# Mutating a nanobody against a CopG family regulator

Target, a CopG family transcriptional regulator from Chromatiales (possibly one domain of it): MKLSRTQQKQVNIRLDDETLERLDTCRTELRDQFANIPTRSDVVRMAIEEFLEKRGVGTGRGPTS

Starting nanobody (VHH): QVQLVETGGGSVQAGDSLTLSCAASERIDRIDVLGWYRQVPGKEREPVAALFISIGKTNYADSVEGRFTISRDNAKNTMYLRMSSLKPEDTAVYYCAAARGVLGRNPEIYWGQGTQVTVSS

Computed backbone of the complex, before any changes:
């Protein structure tokens, strides 16, 4: 069961057209591999989580081996 | 390297439910995306369901939305595909997959051997 107890906060960023095109290329590759196309927001959120994980600030994944 | 083993396939009748399991040799939390695919002979392998682990989001192919549920159990390093309201069109070999580095330069996708699901009318 999905319940929204802690609401997400919106953050606005500006991206140029070239960056948006590259995001859409990534979304298309992910759709081809992983059912329905992830949104631009999904890809950005994944990228943020990957960055934080690599910096040792992840949500529960171990950053070390 | 991730080793994946599917279990739970079999023959069922239309309208039945079936749960597939996929056990991973490595902790699932190092995997970026977990997925299920299926392939009918003579057709391309198609995605069925995906779990984007870092953001906790699930995606489904339109043909199975509302009937199939992907999930995982971190303690058992296992993911599942619960299939309900099965139709003859769901007959296929089902593969689990795990992908890491999907946003990086060298994405790796690991595939299981596949398990047959056959749905009779």
């Amino acid at each position: 069961m999905k319940l929204s107890r802690t609401q997400q906060k919106q953050v606005n960023i500006r991206l140029d057209d070239e960056t948006l095109e590259r995001l859409d290329t990534c979304r298309t590759e992910l759709r081809d591999q992983f059912a329905n196309i992830p949104t631009r927001s999904d890809v950005v959120r994944m990228a943020i989580e990957e960055f934080l994980e690599k910096r040792g600030v992840g949500t529960g994944r171990g950053p070390t081996s | 390297q991730v080793q994946l083993v599917e279990t739970g396939g079999g023959s069922v009748q239309a309208g039945d439910s079936l749960t597939l399991s996929c056990a991973a040799s490595e902790r699932i939390d190092r995997i970026d995306v977990l997925g299920w695919y299926r392939q009918v002979p003579g057709k391309e392998r198609e995605p069925v369901a995906a779990l984007f682990i870092s953001i906790g989001k699930t995606n489904y192919a339109d043909s199975v939305e509302g009937r199939f549920t992907i999930s995982r159990d971190n303690a058992k390093n296992t993911m599942y595909l619960r299939m309900s309201s099965l139709k003859p069109e769901d007959t296929a070999v089902y593969y689990c997959a795990a992908a890491r580095g999907v946003l990086g330069r060298n994405p790796e996708i690991y595939w299981g051997q596949g398990t047959q699901v056959t749905v009779s009318s």

The starting site spanned a helix ending at target F34, the following loop and a second helix carrying D42, R45, M46 and E49. Binder V33, P47, A50, A99 and V102 surrounded F34, while F52, I55 and L103 lay against M46. Binder K57 formed a salt bridge with target D42, and Y60 and D62 hydrogen-bonded to target N36.

All structures and binding outcomes here are predictions, with no affinity measurements behind them. Numbering is sequential along each chain, and every mutation was in the binder.

## Round 1: N to P at position 59, L to G at position 103

The pair ranked worse than the starting design, which remained the current lead. In CDR2, N59 had grazed target A35 to P38, and in CDR3, L103 had rested on target M46, A47 and E50. The mutant had no reliable pose. Glycine removes a hydrophobic side chain and proline constrains the backbone, so either could have been responsible.

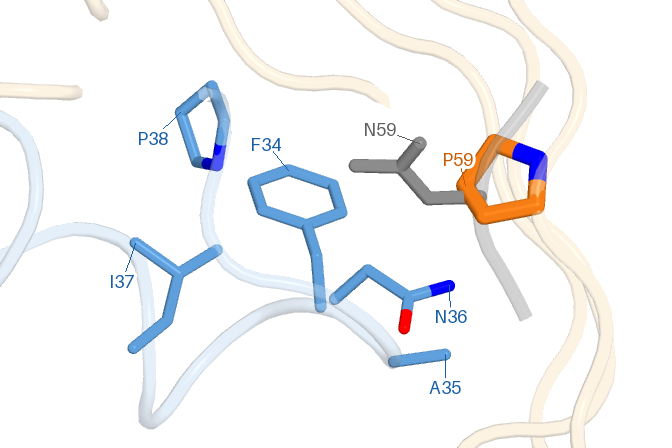
N to P at position 59 near target F34 to P38, with the old side chain gray, the new one orange and target residues blue. Throughout, dashed lines are the polar contacts of just the one model drawn; only those that persist from model to model count as bonds in the text.

## Round 2: V to M at position 33, F to Y at position 52

These mutations were predicted to be tolerated, without displacing the current lead. In CDR1, M33 lost valine's contact with target F34 and only brushed Q33. In CDR2, Y52 kept target M46 and added F34, possibly compensating.

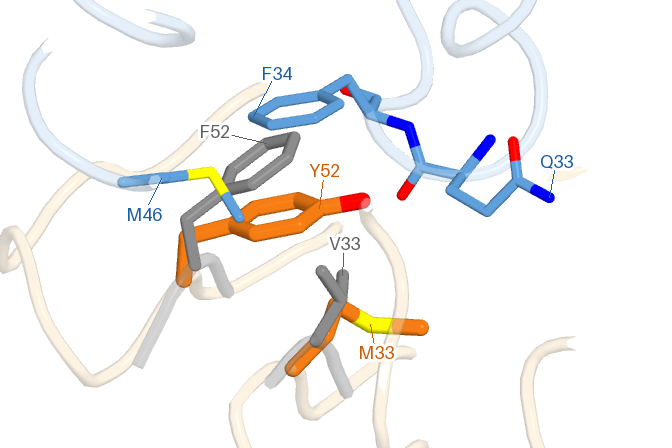
F to Y at position 52 and V to M at position 33, with target Q33, F34 and M46.

## Round 3: I to K at position 55, N to Y at position 59

Predicted affinity decreased, and both CDR2 mutations were dropped. I55 had packed against target D42, R45 and M46, and the mutant could not be placed with confidence. Lysine may have been unwelcome beside R45, or tyrosine too bulky for the target loop.

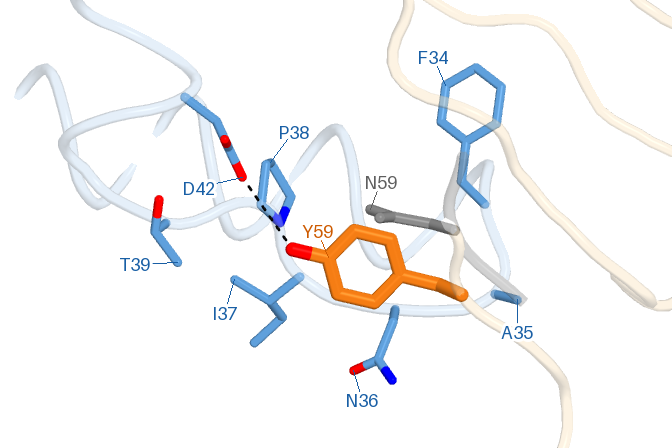
N to Y at position 59, with target F34 to T39 and D42.

## Round 4: N to D at position 59, A to I at position 99

A large predicted gain made this design the current lead. Where N59 had made only glancing contact, D59 hydrogen-bonded to target N36 and the backbone of A35 and N36. In CDR3, I99 kept alanine's contact with target F34 while offering more hydrophobic surface, although binder I109 left target Q33. Either mutation could have supplied the gain.

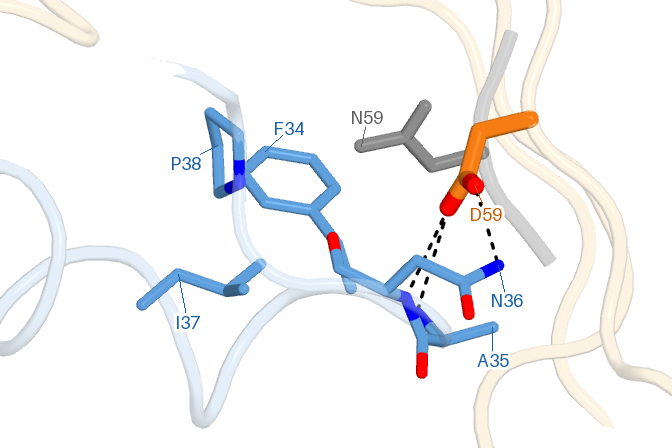
N to D at position 59, with target F34 to P38.

## Round 5: D to S at position 59, L to I at position 103

This combination was predicted to be severely damaging and was discarded. The pose shifted, and the shorter S59 lost aspartate's hydrogen bonds to the target loop. I103 still met target M46 and A47, so position 59 was the likelier cause, though isoleucine's different branching may have contributed.

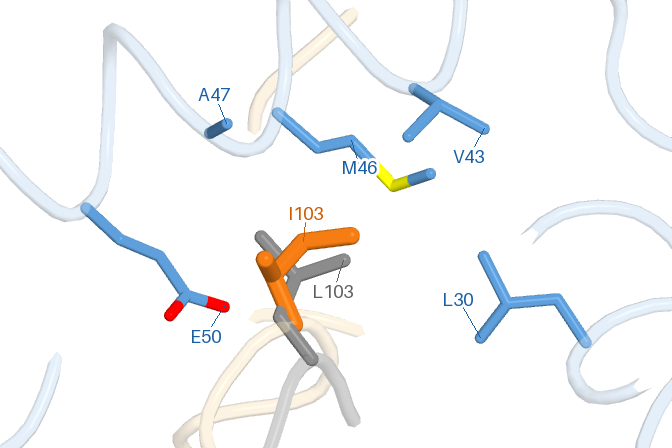
L to I at position 103, with target L30, V43, M46, A47 and E50.

## Round 6: V to F at position 33, L to F at position 103

The design ranked far worse than the current lead. V33 had contacted target F34, and L103 target M46 and A47, but with both enlarged no dependable pose emerged. Rigid rings may not have fitted these spaces.

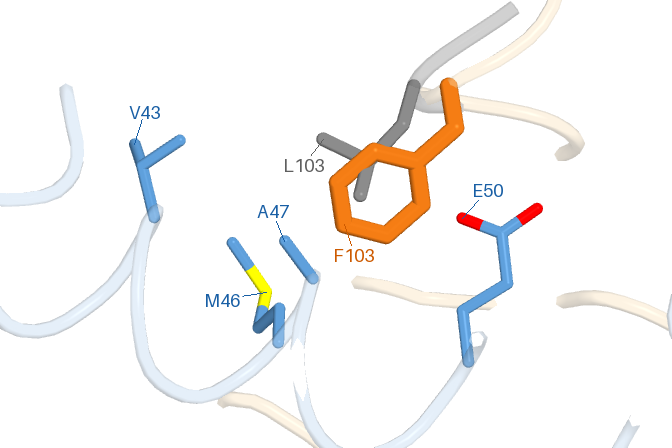
L to F at position 103, with target V43, M46, A47 and E50.

## Round 7: D to F at position 29, R to N at position 30

Both CDR1 mutations together were predicted to be harmless, but were not kept. Position 29 had no stable target contact before or after, and N30 gave up only a faint contact with target R61.

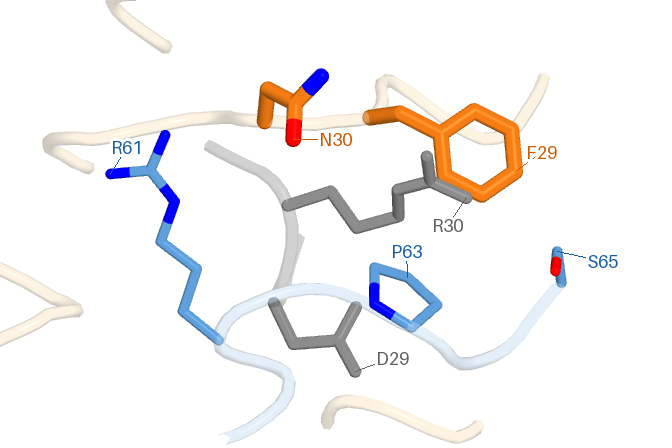
R to N at position 30 and D to F at position 29, with target R61, P63 and S65.

## Round 8: S to F at position 54, G to L at position 56

The result was a predicted loss, leaving the current lead in place. In CDR2, F54 kept serine's contact with target E49 and reached R61, G62 and P63, while L56 met R61 where glycine had no steady partner. The added contacts did not explain the loss, although this glycine-rich target tail may be too flexible to reward packing.

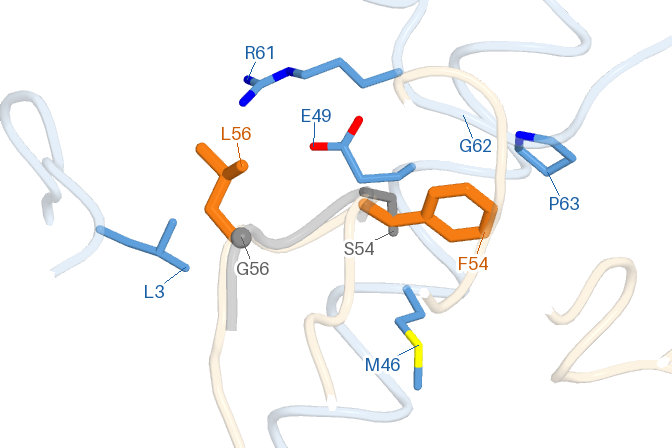
S to F at position 54 and G to L at position 56, with target M46, E49 and R61 to P63.

## Round 9: A to K at position 50, I to W at position 53

Predicted affinity fell sharply, and neither CDR2 mutation was retained. A50 had sat against target F34, while I53 had skimmed R61 and G62. The new pose was too uncertain to read. A long, charged lysine beside F34 was a plausible cause, as was tryptophan's bulk.

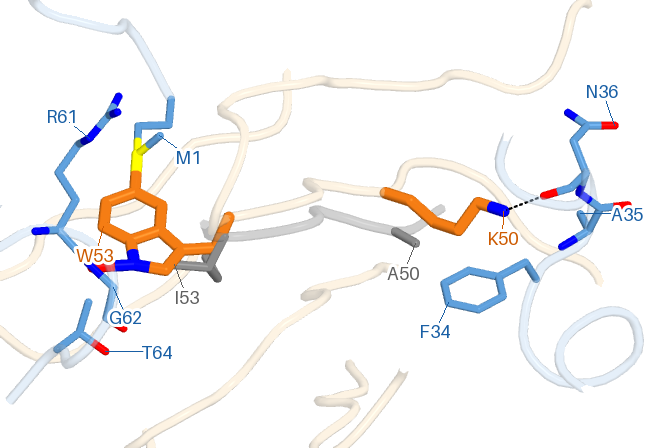
A to K at position 50 and I to W at position 53, with target F34 to N36, R61 and G62.

## Round 10: F to M at position 52, D to N at position 59

The pair was predicted to be advantageous and became the current lead. M52 kept target F34 and M46 and added D42, perhaps because a flexible chain followed the surface better than a ring. The restored N59 exchanged aspartate's hydrogen bonds for a bond to the target F34 backbone, so a negative charge there appeared unnecessary.

Binder Y37 moved its hydrogen bond from the backbone of target Q33 to that of D32. Binder P47 gained target D32 and I53 gained target P63, while P47 and I99 left F34.

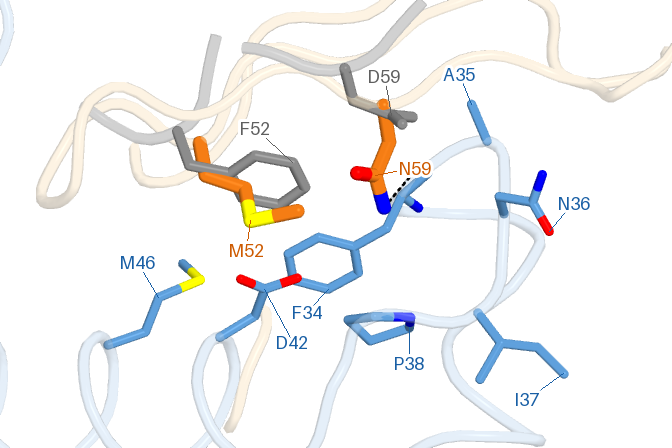
D to N at position 59 and F to M at position 52, with target F34 to P38, D42 and M46.

## Round 11: A to F at position 50, N to V at position 59

These mutations were predicted to be very harmful and were rejected. The pose shifted, and neither new residue held a lasting contact. Binder Y37 and P47 lost target D32, and M52 lost M46. Phenylalanine may have crowded target F34, and valine's side chain cannot hydrogen-bond.

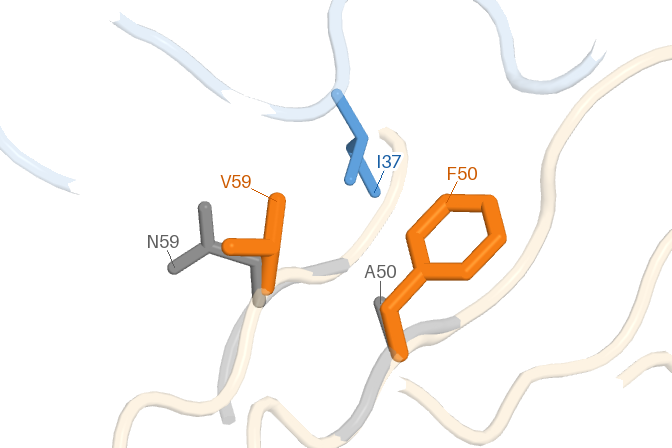
N to V at position 59 and A to F at position 50 near target I37, with the old binder laid onto the new pose.

## Round 12: L to F at position 34, A to G at position 50

A large predicted loss followed, so the current lead stood. Binder position 34, in CDR1, had no steady target contact with either side chain. G50 only grazed target F34 and A35, and N59 lost its hydrogen bond. Alanine's methyl group may have helped seat target F34, though the larger residue at binder position 34 could also have disturbed the nanobody's core.

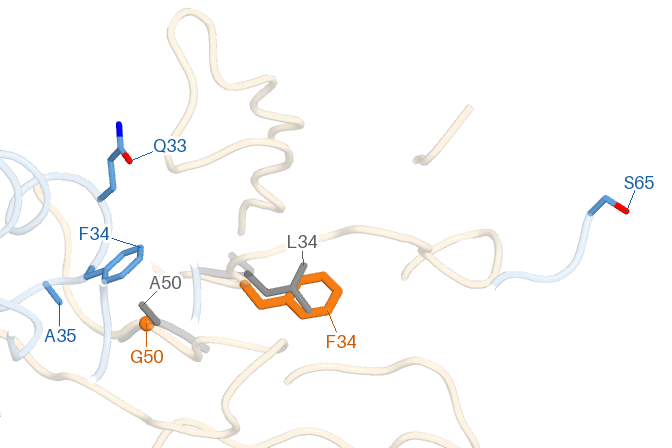
A to G at position 50 and L to F at position 34, with target Q33, F34 and A35.

## Round 13: R to S at position 27, S to N at position 54

Predicted affinity was about unchanged, and the pair was not adopted. In CDR1, S27 lost arginine's light contact with target G62 to T64, and binder I53 left P63. N54, small and polar like serine, stayed against target E49.

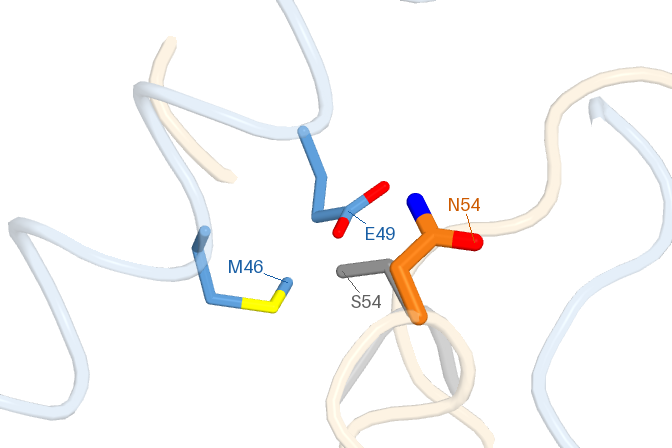
S to N at position 54, with target M46 and E49.

## Round 14: R to Q at position 27, R to N at position 30

This design ranked level with the current lead and did not replace it. Neither new residue held the target, and binder I53 again left target P63. These contacts with the tail therefore seemed dispensable.

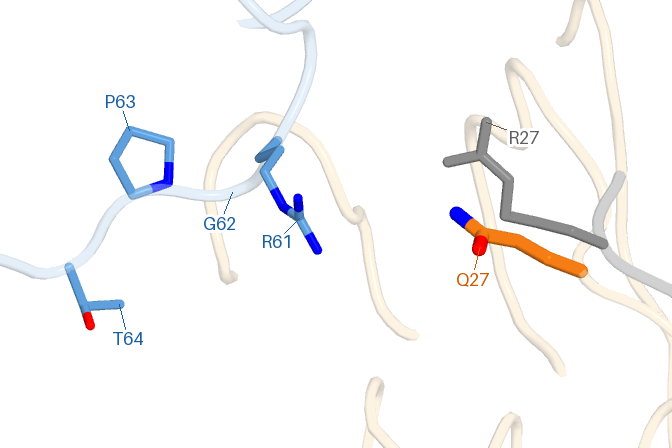
R to Q at position 27, with target R61 to T64.

## Round 15: M to F at position 52, S to K at position 54

The mutations were predicted to be damaging and were set aside. F52 kept target F34 and D42 but lost M46, and binder I53 left target P63. K54 stayed on target E49 and formed a salt bridge with target E53, which did not rescue the pair. The result agreed with round 10 in suggesting a preference for methionine at 52.

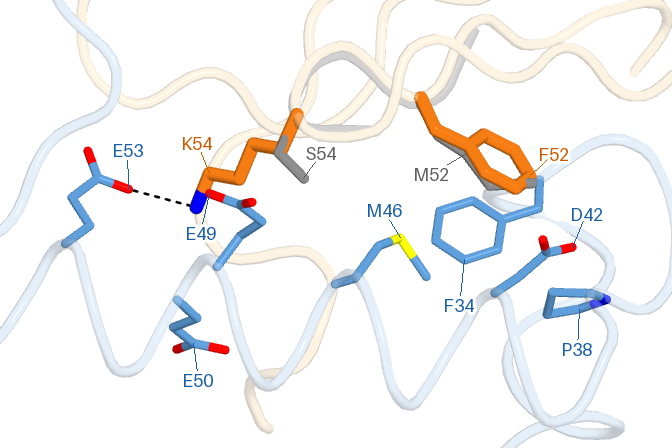
M to F at position 52 and S to K at position 54, with target F34, D42, M46, E49 and E53.

## Round 16: I to V at position 53, G to D at position 56

Predicted affinity increased, making this the current lead. V53 traded isoleucine's packing on target P63 for a light touch on R61. Glycine had brushed target M1, whereas D56 brushed K2 and R61. Such slight contacts explained little, though attraction between aspartate and those positive residues may have helped.

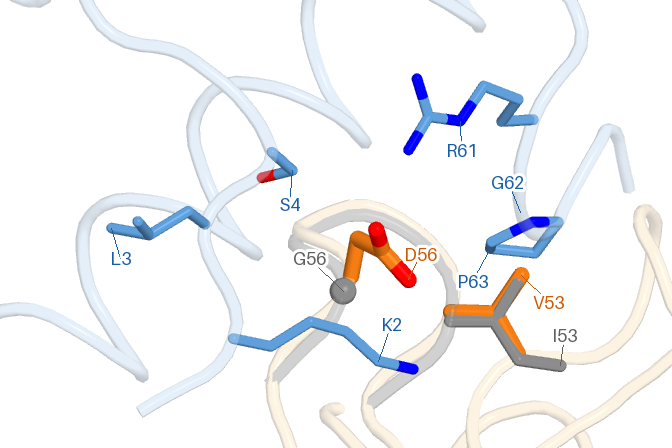
G to D at position 56 and I to V at position 53, with target K2 to S4 and R61 to P63.

## Round 17: R to P at position 30, D to N at position 56

The pair ranked worse and was not carried forward. P30 lost the contact that arginine had by then made with target T64, and neutral N56 no longer approached target K2 or R61. This fitted a role for charge at 56, but proline could equally have distorted CDR1.

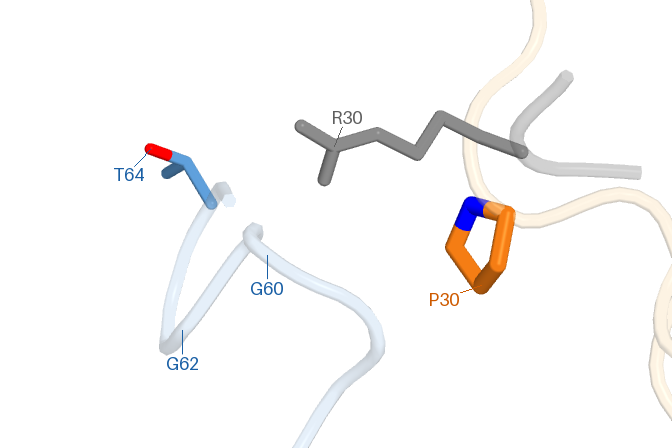
R to P at position 30, with target G60, G62 and T64.

## The final design

The round 16 design was the best overall, with a confidently modelled interface and a large predicted gain over the start. It carried F to M at position 52, I to V at position 53, G to D at position 56 and A to I at position 99.

Final sequence: QVQLVETGGGSVQAGDSLTLSCAASERIDRIDVLGWYRQVPGKEREPVAALMVSIDKTNYADSVEGRFTISRDNAKNTMYLRMSSLKPEDTAVYYCAAIRGVLGRNPEIYWGQGTQVTVSS

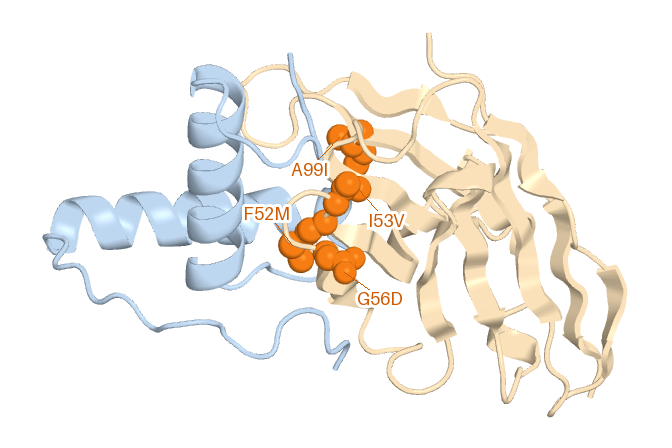
The final complex, with the target pale blue, the binder pale orange and side chains that differ from the start as orange spheres.

## What the target wants from a binder

Because mutations came in pairs, individual preferences remain inferences. The predictions favored modest hydrophobic side chains around target F34 and M46: binder V33, A50, M52, I55, V102 and L103, with I99 against neighboring Q33. At position 59, they favored asparagine or aspartate, able to hydrogen-bond to the target backbone. Binder Y37, Y60, A61 and D62 also made hydrogen bonds along target D32 to N36, and K57 paired with target D42, though none of these was varied.

At the edge, the predictions favored a small polar residue at binder position 54 and possibly valine at 53 and a negative charge at 56, while positions 27 and 29 were permissive. They argued against larger residues or glycine at 50, replacing leucine at 103, proline at 30 or 59, and bulky hydrophobic additions facing the target's tail.